# Designing a small binder for PqqD, one swap at a time

Target, PqqD (coenzyme PQQ synthesis protein D, bacterial): MKNKTKTRKLSANYMDIVFIKNADIQWRVKENGIVEVDMVNKGFFNSIAQKFFHRPRVSHIALDKYGTTLWLALDGTATVNDVLEKMKEAFPEEQDKMLNRVVQFLTTLESWKFISR
Binder, starting design, 68 residues: DEEDEEEELFLSSLNLYMAVFKLFESLKDEKKKIEAVELFERLQKMQAEGKSTEEMYKEYKKEKKRLQ

Backbone model:
Amino acid sequence: MKNKTKTRKLSANYMDIVFIKNADIQWRVKENGIVEVDMVNKGFFNSIAQKFFHRPRVSHIALDKYGTTLWLALDGTATVNDVLEKMKEAFPEEQDKMLNRVVQFLTTLESWKFISR
Amino acid sequence: DEEDEEEELFLSSLNLYMAVFKLFESLKDEKKKIEAVELFERLQKMQAEGKSTEEMYKEYKKEKKRLQ
């Protein structure tokens, strides 16, 4: 019985979840079509960034083509399954791996509090 | 090495930045924490210059190994 990593990640109803973008997260679509998300640099850059880099408390995180497509698919009504179908449509040569990728990306966004269920 | 699992998984810029944040939290030495912040900024510069996520991931792996 070696359930290393992946056997506990999906509930029976996970594909029906509608994830909602956190309204506190500022973001925009740049001219090249890539989404840029503002990340508040809480404990990560708090005292060190201010001391050594004189940075503001906000980092601008450019998503890549996969992250952009997924982020834009989260329209307030799309289920995880809807997001998966959008990603498969956008990246047809990668369909076999797309479920795991979508789940991992949504898990990352949820852990950062960029989205919630 | 658990990094092989990351290479088989969907790579995205957000996942990579998350990995750097987790690296930063795991380091106890202040100088190494500063270097993790520098890595974060270097990855942002690489992305702005049009470098691929794979190139950015290679830079992350090199620095993670050095810092740990």

PqqD is a small protein that bacteria use in making the redox cofactor PQQ. The site on it is largely greasy. One target helix offers Phe44, Phe45, Ile48, Ala49, Phe52 and Phe53, and another offers Phe105, Leu109 and Trp112. Strand residues Met39, Ile61 and Ala62 lie between them, with Leu63 and Phe114 in nearby loops. Polar groups dot the site: Arg55, Asp64, Lys97, Asn100, Arg101, Gln104 and Thr108.

The binder meets this surface with a loop near its start (through residue 12), then helix 1 and helix 2. Helix 3 stays mostly clear of the target.

Structures and outcomes here are computed, not measured: each verdict on binding is a prediction based on a score for a modelled interface. Each candidate was built on the best design so far, called the reference. The starting design was the first reference.

## Candidate 1: F24P/V37A/E38M

Phe24, on binder helix 1, lay against target Phe44 and Ile48. On helix 2, Val37 touched target Phe45 and Phe53, and Glu38 touched Phe53.

The affinity of this variant probably stayed level with the reference, which was kept. Pro24 held only Phe44, Ala37 met Phe45 and Ile48, and Met38 stayed on Phe53. Nearby binder residues Lys33, Ile34 and Gln47 each lost a contact. Smaller side chains at 24 and 37 would be expected to cover less greasy surface, yet no net cost was predicted.

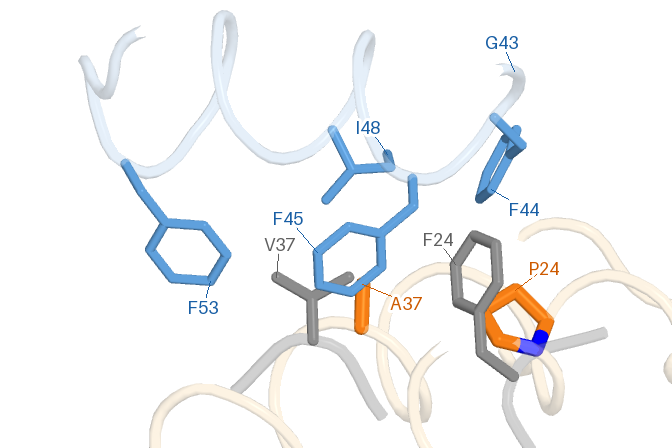
Close-up of F24P and V37A with target residues Phe44, Phe45, Ile48 and Phe53; old side chains are gray, new ones orange and the target's residues blue. These views use one predicted model apiece and draw its polar contacts as dashes; the discussion ignores those that don't recur across predictions.

## Candidate 2: F10Y/F40L/Q44E

In the binder's first loop, Phe10 touched target Tyr66, Arg101 and Phe105. On helix 2, Phe40 sat among target Met39, Phe45, Ser59 and Ile61, while the side chain of Gln44 hydrogen-bonded to the backbone of His60.

The variant showed essentially unchanged predicted binding, and the reference stayed in place. Tyr10 now hydrogen-bonded to target Gln104, Leu40 touched Phe45 and Arg55, and Glu44 formed a salt bridge with Arg55. The pose shifted, and Gln47 lost its hold on Ala62. The new charge pairing may have offset the lost contacts.

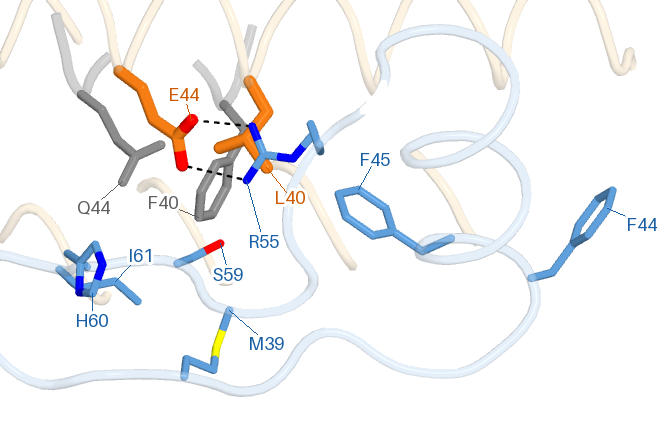
Close-up of F40L and Q44E with target residues Phe45, Arg55, Ser59, His60 and Ile61.

## Candidate 3: Y17H/E30Q/I34Y

Tyr17, on binder helix 1, rested on target Ile61. At the start of helix 2, Glu30 had only faint contact with Lys51 and Phe52, while Ile34 lay against Phe52 and Phe53.

With these swaps, the binder was expected to bind just as tightly, so the reference did not change. His17 made slight contact with Ile61 and Trp112, Gln30 came only marginally near Ile48, and Tyr34 met Ile48 and Phe53. The pose shifted, costing Leu14 its contact with Phe114. Tyrosine at 34 is still largely greasy, which may be why it was tolerated.

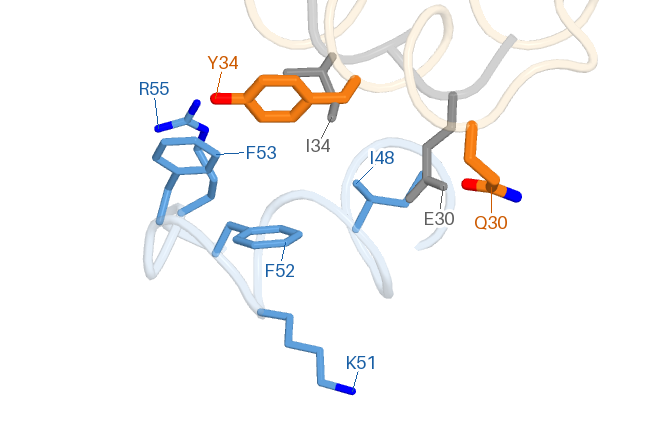
Close-up of E30Q and I34Y with target residues Ile48, Lys51, Phe52 and Phe53.

## Candidate 4: E41D

Glu41, on binder helix 2, lay along target Arg55 and formed a salt bridge with it. Aspartate carries the same negative charge on a shorter side chain.

The interaction made by this variant was predicted to keep the strength of the reference, which stayed as it was. Asp41 retained the salt bridge but lost the broader contact with Arg55. The likely reason for the tie is that the charge was preserved.

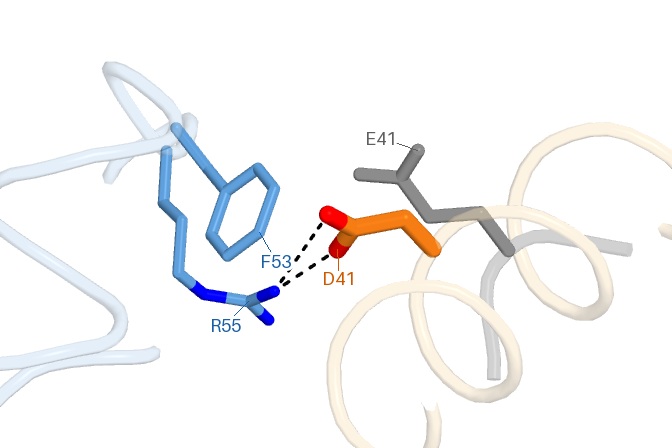
Close-up of E41D with target residues Phe53 and Arg55.

## Candidate 5: E6Q/L14F/N15D

Glu6, in the binder's first loop, had no steady contact with the target. On helix 1, Leu14 sat among target Leu63, Phe105, Leu109 and Phe114, and Asn15 hydrogen-bonded to Thr108.

These swaps altered the binder, and its grip on the target was predicted to tighten. The variant became the new reference. Phe14 kept all of leucine's partners and added Thr108. Asp15 kept its hydrogen bond to Thr108 and also touched Gln104. The pose shifted, bringing Val37 onto Ile48 and Ala49. The larger, aromatic side chain at 14 probably covers more of the greasy pocket, though the three swaps were not tested apart.

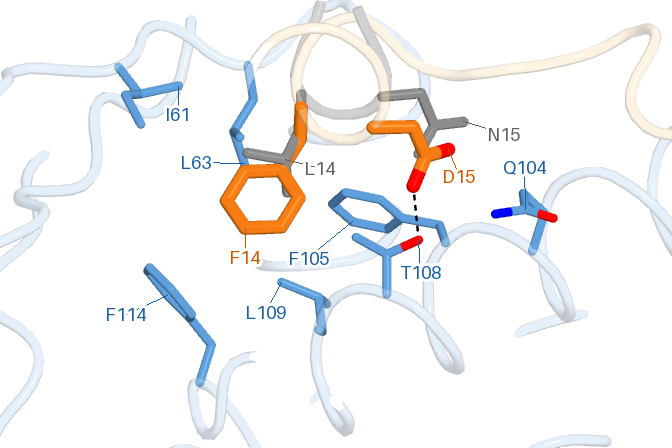
Close-up of L14F and N15D with target residues Leu63, Gln104, Phe105, Thr108, Leu109 and Phe114.

## Candidate 6: E8V/F14Y/V37I

Glu8, in the binder's first loop, only grazed target Gln104. Phe14 filled the pocket of Leu63, Phe105, Thr108, Leu109 and Phe114. Val37 touched Phe45, Ile48, Ala49 and Phe53.

This variant's affinity probably sank far below the reference, which was retained. The model gave no trustworthy arrangement of the complex, so new contacts could not be read. Tyr14 would bring a polar hydroxyl into a mostly greasy pocket. That is one possible cause, but the swaps came together.

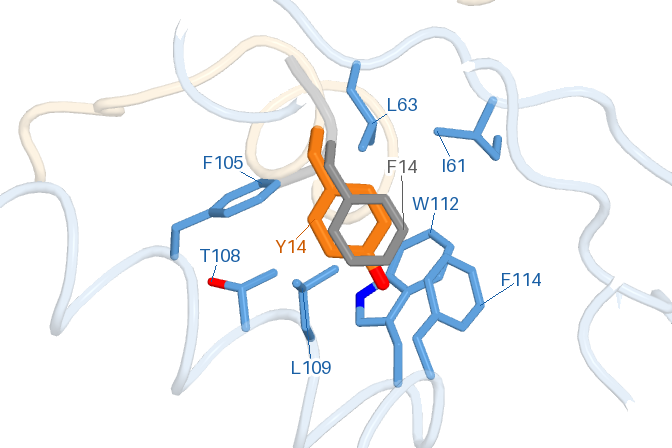
Close-up of F14Y with target residues Leu63, Phe105, Thr108, Leu109, Trp112 and Phe114.

## Candidate 7: F10Y

This swap, seen earlier in a group, now came alone. In the current reference, Phe10 in the binder's loop lay against target Lys97 and Arg101.

The variant showed improved predicted binding and became the new reference. Tyr10 kept Lys97, gave up Arg101, and both touched and hydrogen-bonded to Asn100. Tyrosine's hydroxyl, which phenylalanine lacks, likely suits this polar edge of the site.

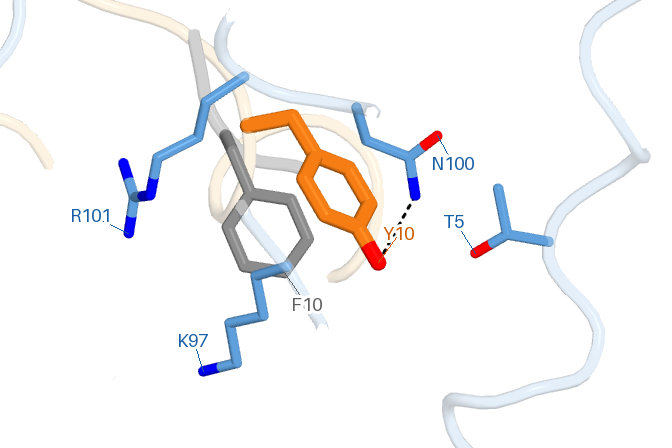
Close-up of F10Y with target residues Lys97, Asn100 and Arg101.

## Candidate 8: S13K

Ser13 opens binder helix 1. Its side chain hydrogen-bonded to the backbone of target Ala62 and Asp64, and its own backbone made another hydrogen bond to Asp64.

With S13K, the binder was expected to bind less tightly, and the reference stood. Lys13 still touched Asp64, but the hydrogen bonds were gone. The contacts explain this only in part, since lysine's positive charge should suit the negative Asp64.

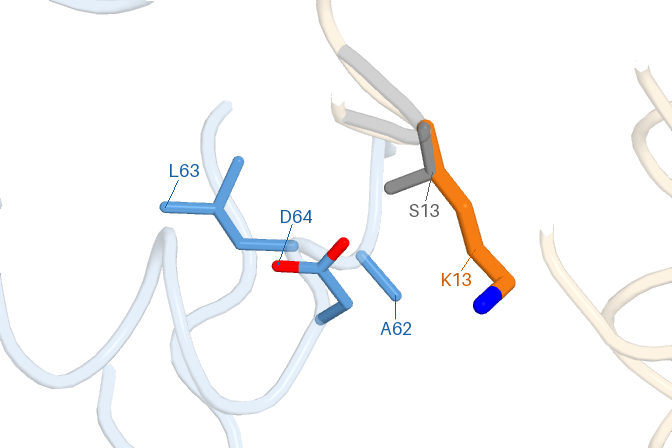
Close-up of S13K with target residues Ala62, Leu63 and Asp64.

## Candidate 9: F21D

Phe21, midway along binder helix 1, sat against target Met39, Phe45 and Trp112.

The interaction made by this variant was predicted to lose strength against the reference, which was kept. Asp21 formed a salt bridge with target Arg55 and still touched Trp112, but Met39 and Phe45 lost their partner. The pose shifted, and Phe24 left Phe44 and Phe45. A charged side chain is probably a poor match for this greasy surface, even with an arginine in reach.

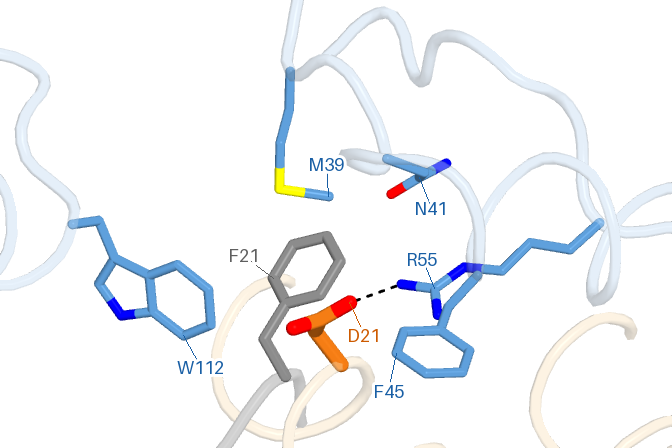
Close-up of F21D with target residues Met39, Phe45, Arg55 and Trp112.

## Candidate 10: F40I

Phe40, on binder helix 2, touched target Phe45 and Ser59 in the current reference. Isoleucine is greasy too, but smaller and without a ring.

The swap altered the binder, and its grip was predicted to loosen greatly. The reference remained. No reliable pose emerged, so there were no new contacts to compare. Lost size may matter, but it cannot be the whole story: leucine, also smaller and ringless, had held level in candidate 2, alongside other swaps.

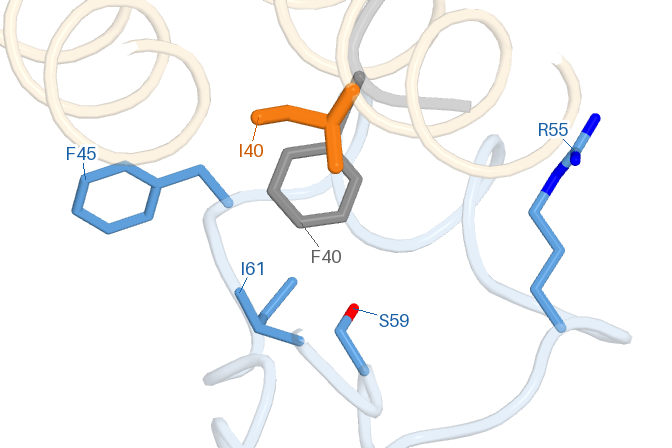
Close-up of F40I with target residues Phe45, Arg55, Ser59 and Ile61.

## Candidate 11: E30Y/Q44N/Q47E

All three positions are on binder helix 2. Glu30 touched target Phe44. Gln44 hydrogen-bonded to Arg55 and to the backbone of His60. Gln47 touched Ala62 and hydrogen-bonded to its backbone.

This variant's affinity probably sank far below the reference, which stayed. The modelled complex was too uncertain to give contacts. Asparagine is shorter than glutamine and may not reach the same partners, but the blame cannot be divided among the three swaps.

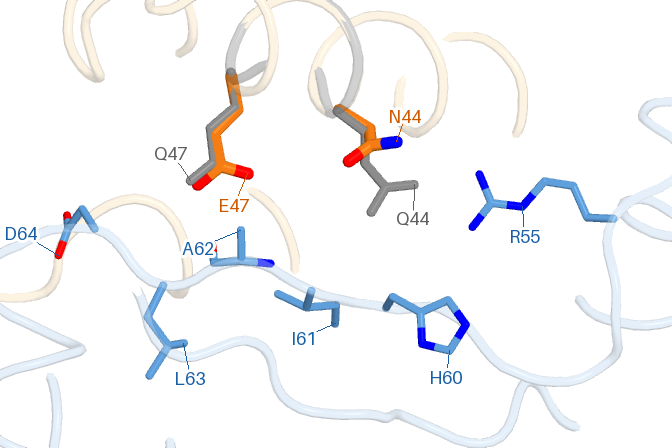
Close-up of Q44N and Q47E, laid onto the earlier design's pose, with target residues Arg55, His60, Ile61 and Ala62.

## Candidate 12: F21W/F24V/E41T

On binder helix 1, Phe21 met target Met39, Phe45 and Trp112, and Phe24 met Phe44, Phe45 and Ile48. On helix 2, Glu41 touched Phe53 and Arg55 and held its salt bridge with Arg55.

The variant showed reduced predicted binding, so the reference was unchanged. Trp21 kept its partners and added Asn41 and Lys42, while Val24 lost Ile48. Thr41 had only a hydrogen bond to Arg55. Giving up the negative charge opposite Arg55 may have hurt, though no swap was isolated.

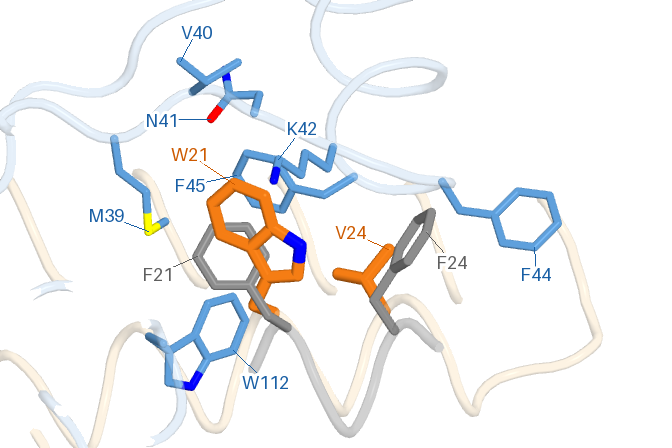
Close-up of F21W and F24V with target residues Met39, Asn41, Lys42, Phe44, Phe45 and Trp112.

## Candidate 13: Q6E/Y10F/D15N

These swaps restored three residues of the starting design. Gln6 had slight contact with target Asn3 and Lys4. Tyr10 touched Lys97 and Asn100, with a hydrogen bond to Asn100. Asp15 touched Gln104 and Thr108 and hydrogen-bonded to Thr108.

With these swaps, the binder was expected to bind less tightly, and the reference held. Glu6 had no steady contact, Phe10 touched only Arg101, and Asn15 kept just its hydrogen bond to Thr108. The pose shifted as well. The missing hydroxyl at 10 is a likely contributor, in line with candidate 7.

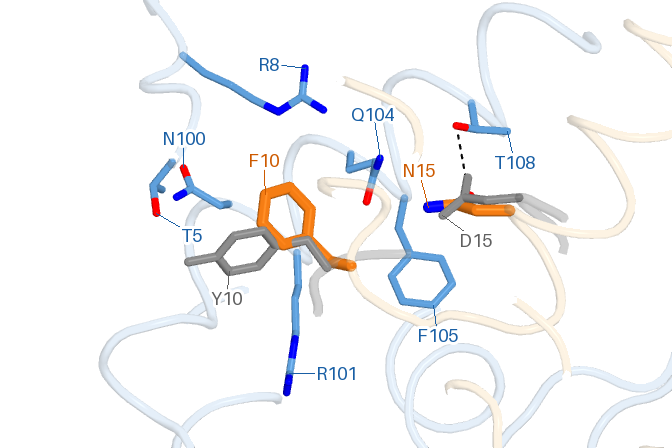
Close-up of Y10F and D15N with target residues Asn100, Arg101, Gln104 and Thr108.

## Candidate 14: E38V

Glu38, on binder helix 2, lay against target Phe53. Valine is smaller, greasy and uncharged.

The interaction made by this variant was predicted to lose strength against the reference, which was kept. Val38 still touched Phe53, but neighboring Ile34 lost both Phe52 and Phe53, and Val37 lost Ala49. The drop may come from those neighbors rather than from residue 38's own contact.

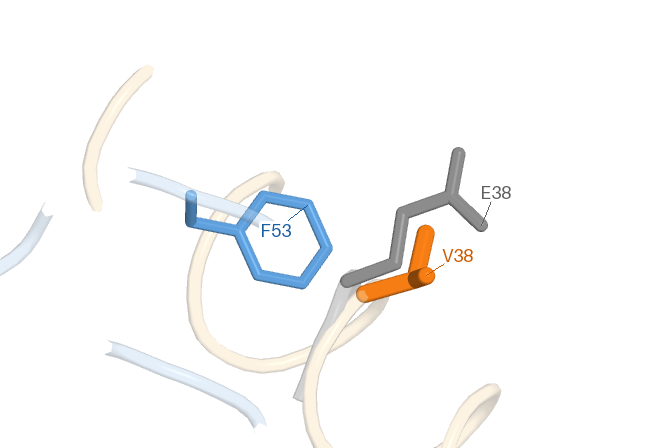
Close-up of E38V with target residue Phe53.

## Candidate 15: V37Y

Val37, near the middle of the binder's helix 2 contacts, touched target Phe45, Ile48, Ala49 and Phe53.

The swap altered the binder, and its grip was predicted to tighten. V37Y became the new reference. Tyr37 met the same four residues, while Glu41 lost its broader contacts with Phe53 and Arg55, and Gln44 its hydrogen bond to Arg55. A larger aromatic side chain probably fills the space beside Phe45 and Phe53 better than valine.

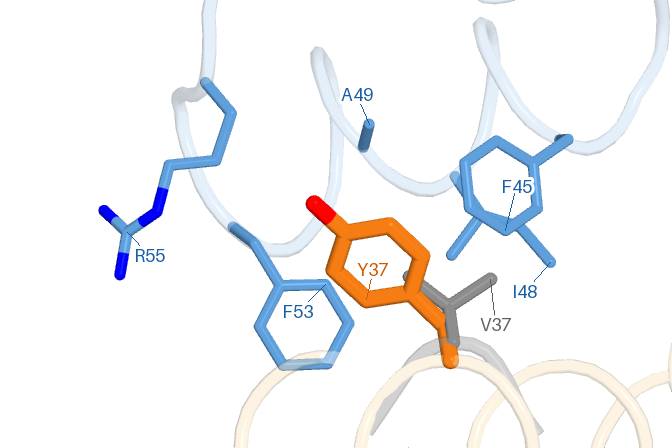
Close-up of V37Y with target residues Phe45, Ile48, Ala49, Phe53 and Arg55.

## Candidate 16: A48K

Ala48, on binder helix 2, had no steady contact with the target. Lysine is much longer and positively charged.

This variant's affinity probably stayed level with the reference, which was not replaced. Lys48 made no steady contact either, which fits the lack of change.

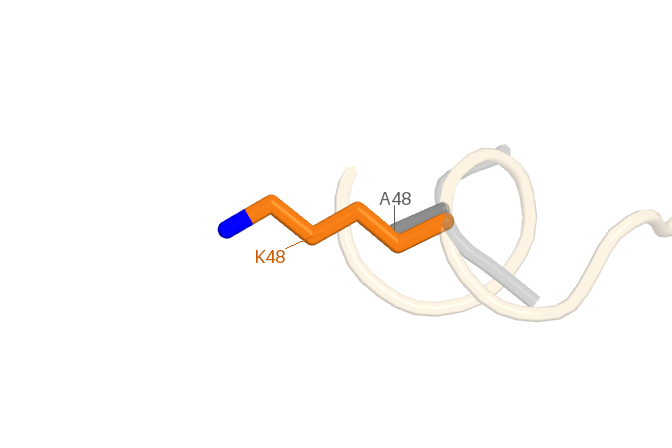
Close-up of A48K, with no target residue close enough to be drawn.

## Candidate 17: F14V/F24Q/E41W

Phe14 filled the pocket of target Leu63, Phe105, Thr108, Leu109 and Phe114. Phe24 met Phe44, Phe45 and Ile48. Glu41 held its salt bridge with Arg55.

The variant showed greatly reduced predicted binding, and the reference stayed. No dependable pose was found. The swaps removed bulk at 14, greasiness at 24 and charge at 41. Any of these could have contributed, and their shares are unknown.

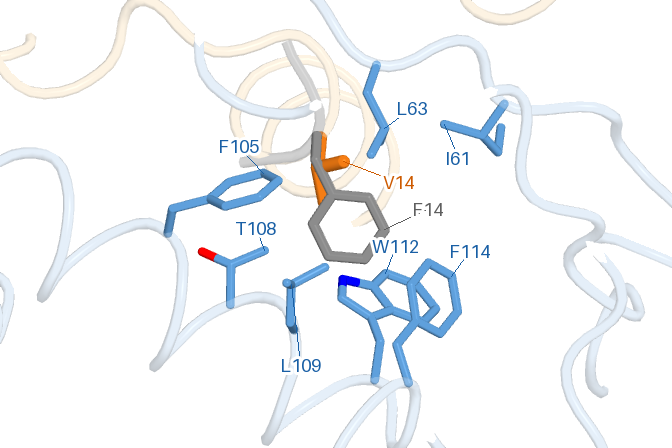
Close-up of F14V with target residues Leu63, Phe105, Thr108, Leu109, Trp112 and Phe114.

## Candidate 18: S13P/K28P/T53I

Ser13 touched target Asp64 and made the hydrogen bonds to Ala62 and Asp64 described earlier. Lys28, in the loop between helices 1 and 2, had no steady contact. Thr53, on helix 3, just brushed Asp64.

With these swaps, the binder was expected to bind more tightly, and the variant became the new reference. Pro13 still touched Asp64 but made none of serine's hydrogen bonds. Neither Pro28 nor Ile53 had a steady contact. Elsewhere, Glu30 gained Phe52, while Leu11 lost Gln104 and Asp15 lost some contact with Thr108. The contacts do not explain the gain, and no single swap can claim it.

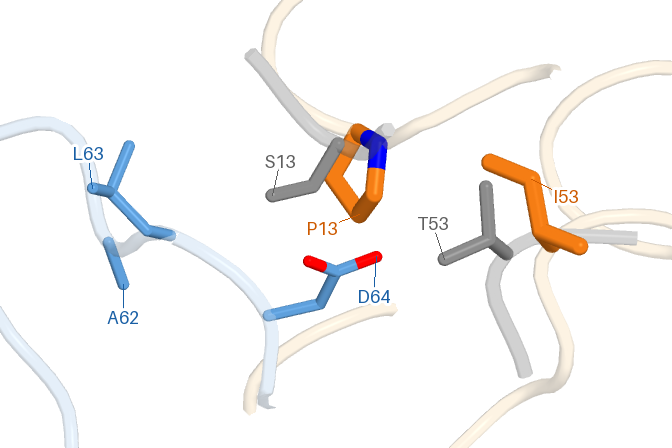
Close-up of S13P and T53I with target residues Ala62, Leu63 and Asp64.

## Candidate 19: F14E/M18Y/Y37M

On binder helix 1, Phe14 filled its usual pocket, and Met18 touched target Met39, Thr108 and Trp112. On helix 2, Tyr37 met Phe45, Ile48, Ala49 and Phe53.

The interaction made by this variant was predicted to lose much of its strength against the reference, which was kept. Glu14 still touched Leu63, Phe105 and Thr108, and its backbone hydrogen-bonded to Trp112. Tyr18 met Ser111 and Trp112, and Met37 kept all four partners. The pose shifted, and Phe21 lost Met39 and Ile61. Glu14's negative charge, close to that of Asp64, is a plausible problem, though not an isolated one.

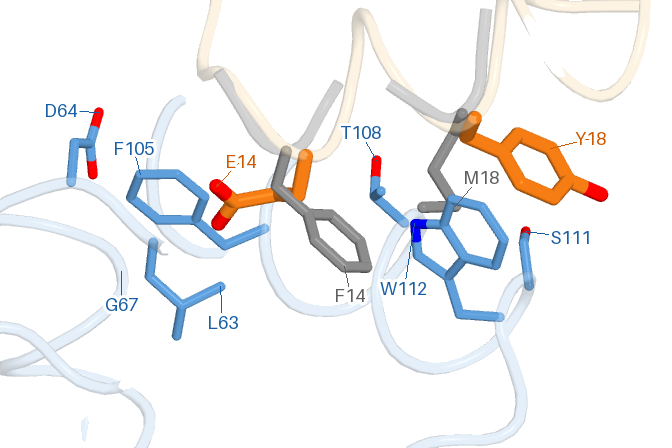
Close-up of F14E and M18Y with target residues Leu63, Asp64, Phe105, Thr108, Ser111 and Trp112.

## The best design

The overall best was candidate 18. It carries E6Q, F10Y, S13P, L14F, N15D, K28P, V37Y and T53I, and it was predicted to bind far better than the starting design.

Best design: DEEDEQEELYLSPFDLYMAVFKLFESLPDEKKKIEAYELFERLQKMQAEGKSIEEMYKEYKKEKKRLQ

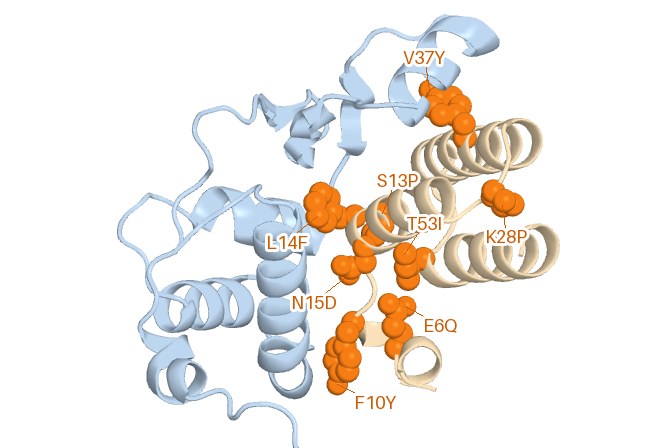
The whole final complex, with the target pale blue, the binder pale orange and the side chains that differ from the start shown as orange spheres.

## What this target wants from a binder

The predictions favor a broad greasy face with polar contacts around it. On helix 1, position 14 seems to want phenylalanine: it arrived with a gain, and every variant that replaced it fell sharply, though always alongside other swaps. Position 21 wants a greasy side chain, since aspartate alone weakened the prediction. Phenylalanine also served well at 24, but the evidence there is mixed.

On helix 2, tyrosine is favored at 37, where it improved on valine by itself. Phenylalanine is the safer choice at 40: isoleucine alone was very costly, although leucine was tolerated within a group. Valine at 38 is best avoided.

For the polar contacts, tyrosine at 10 can reach Asn100, and a negative charge at 41 suits Arg55, with aspartate serving about as well as glutamate. Glutamines at 44 and 47 can bond to the target's backbone, but their separate worth is untested. At 13, lysine is disfavored. Proline came with a gain, but its own share is unknown.

The main things to avoid are charge within the greasy face and the loss of aromatic bulk at 14. Positions without target contact, such as 48, appear free to vary.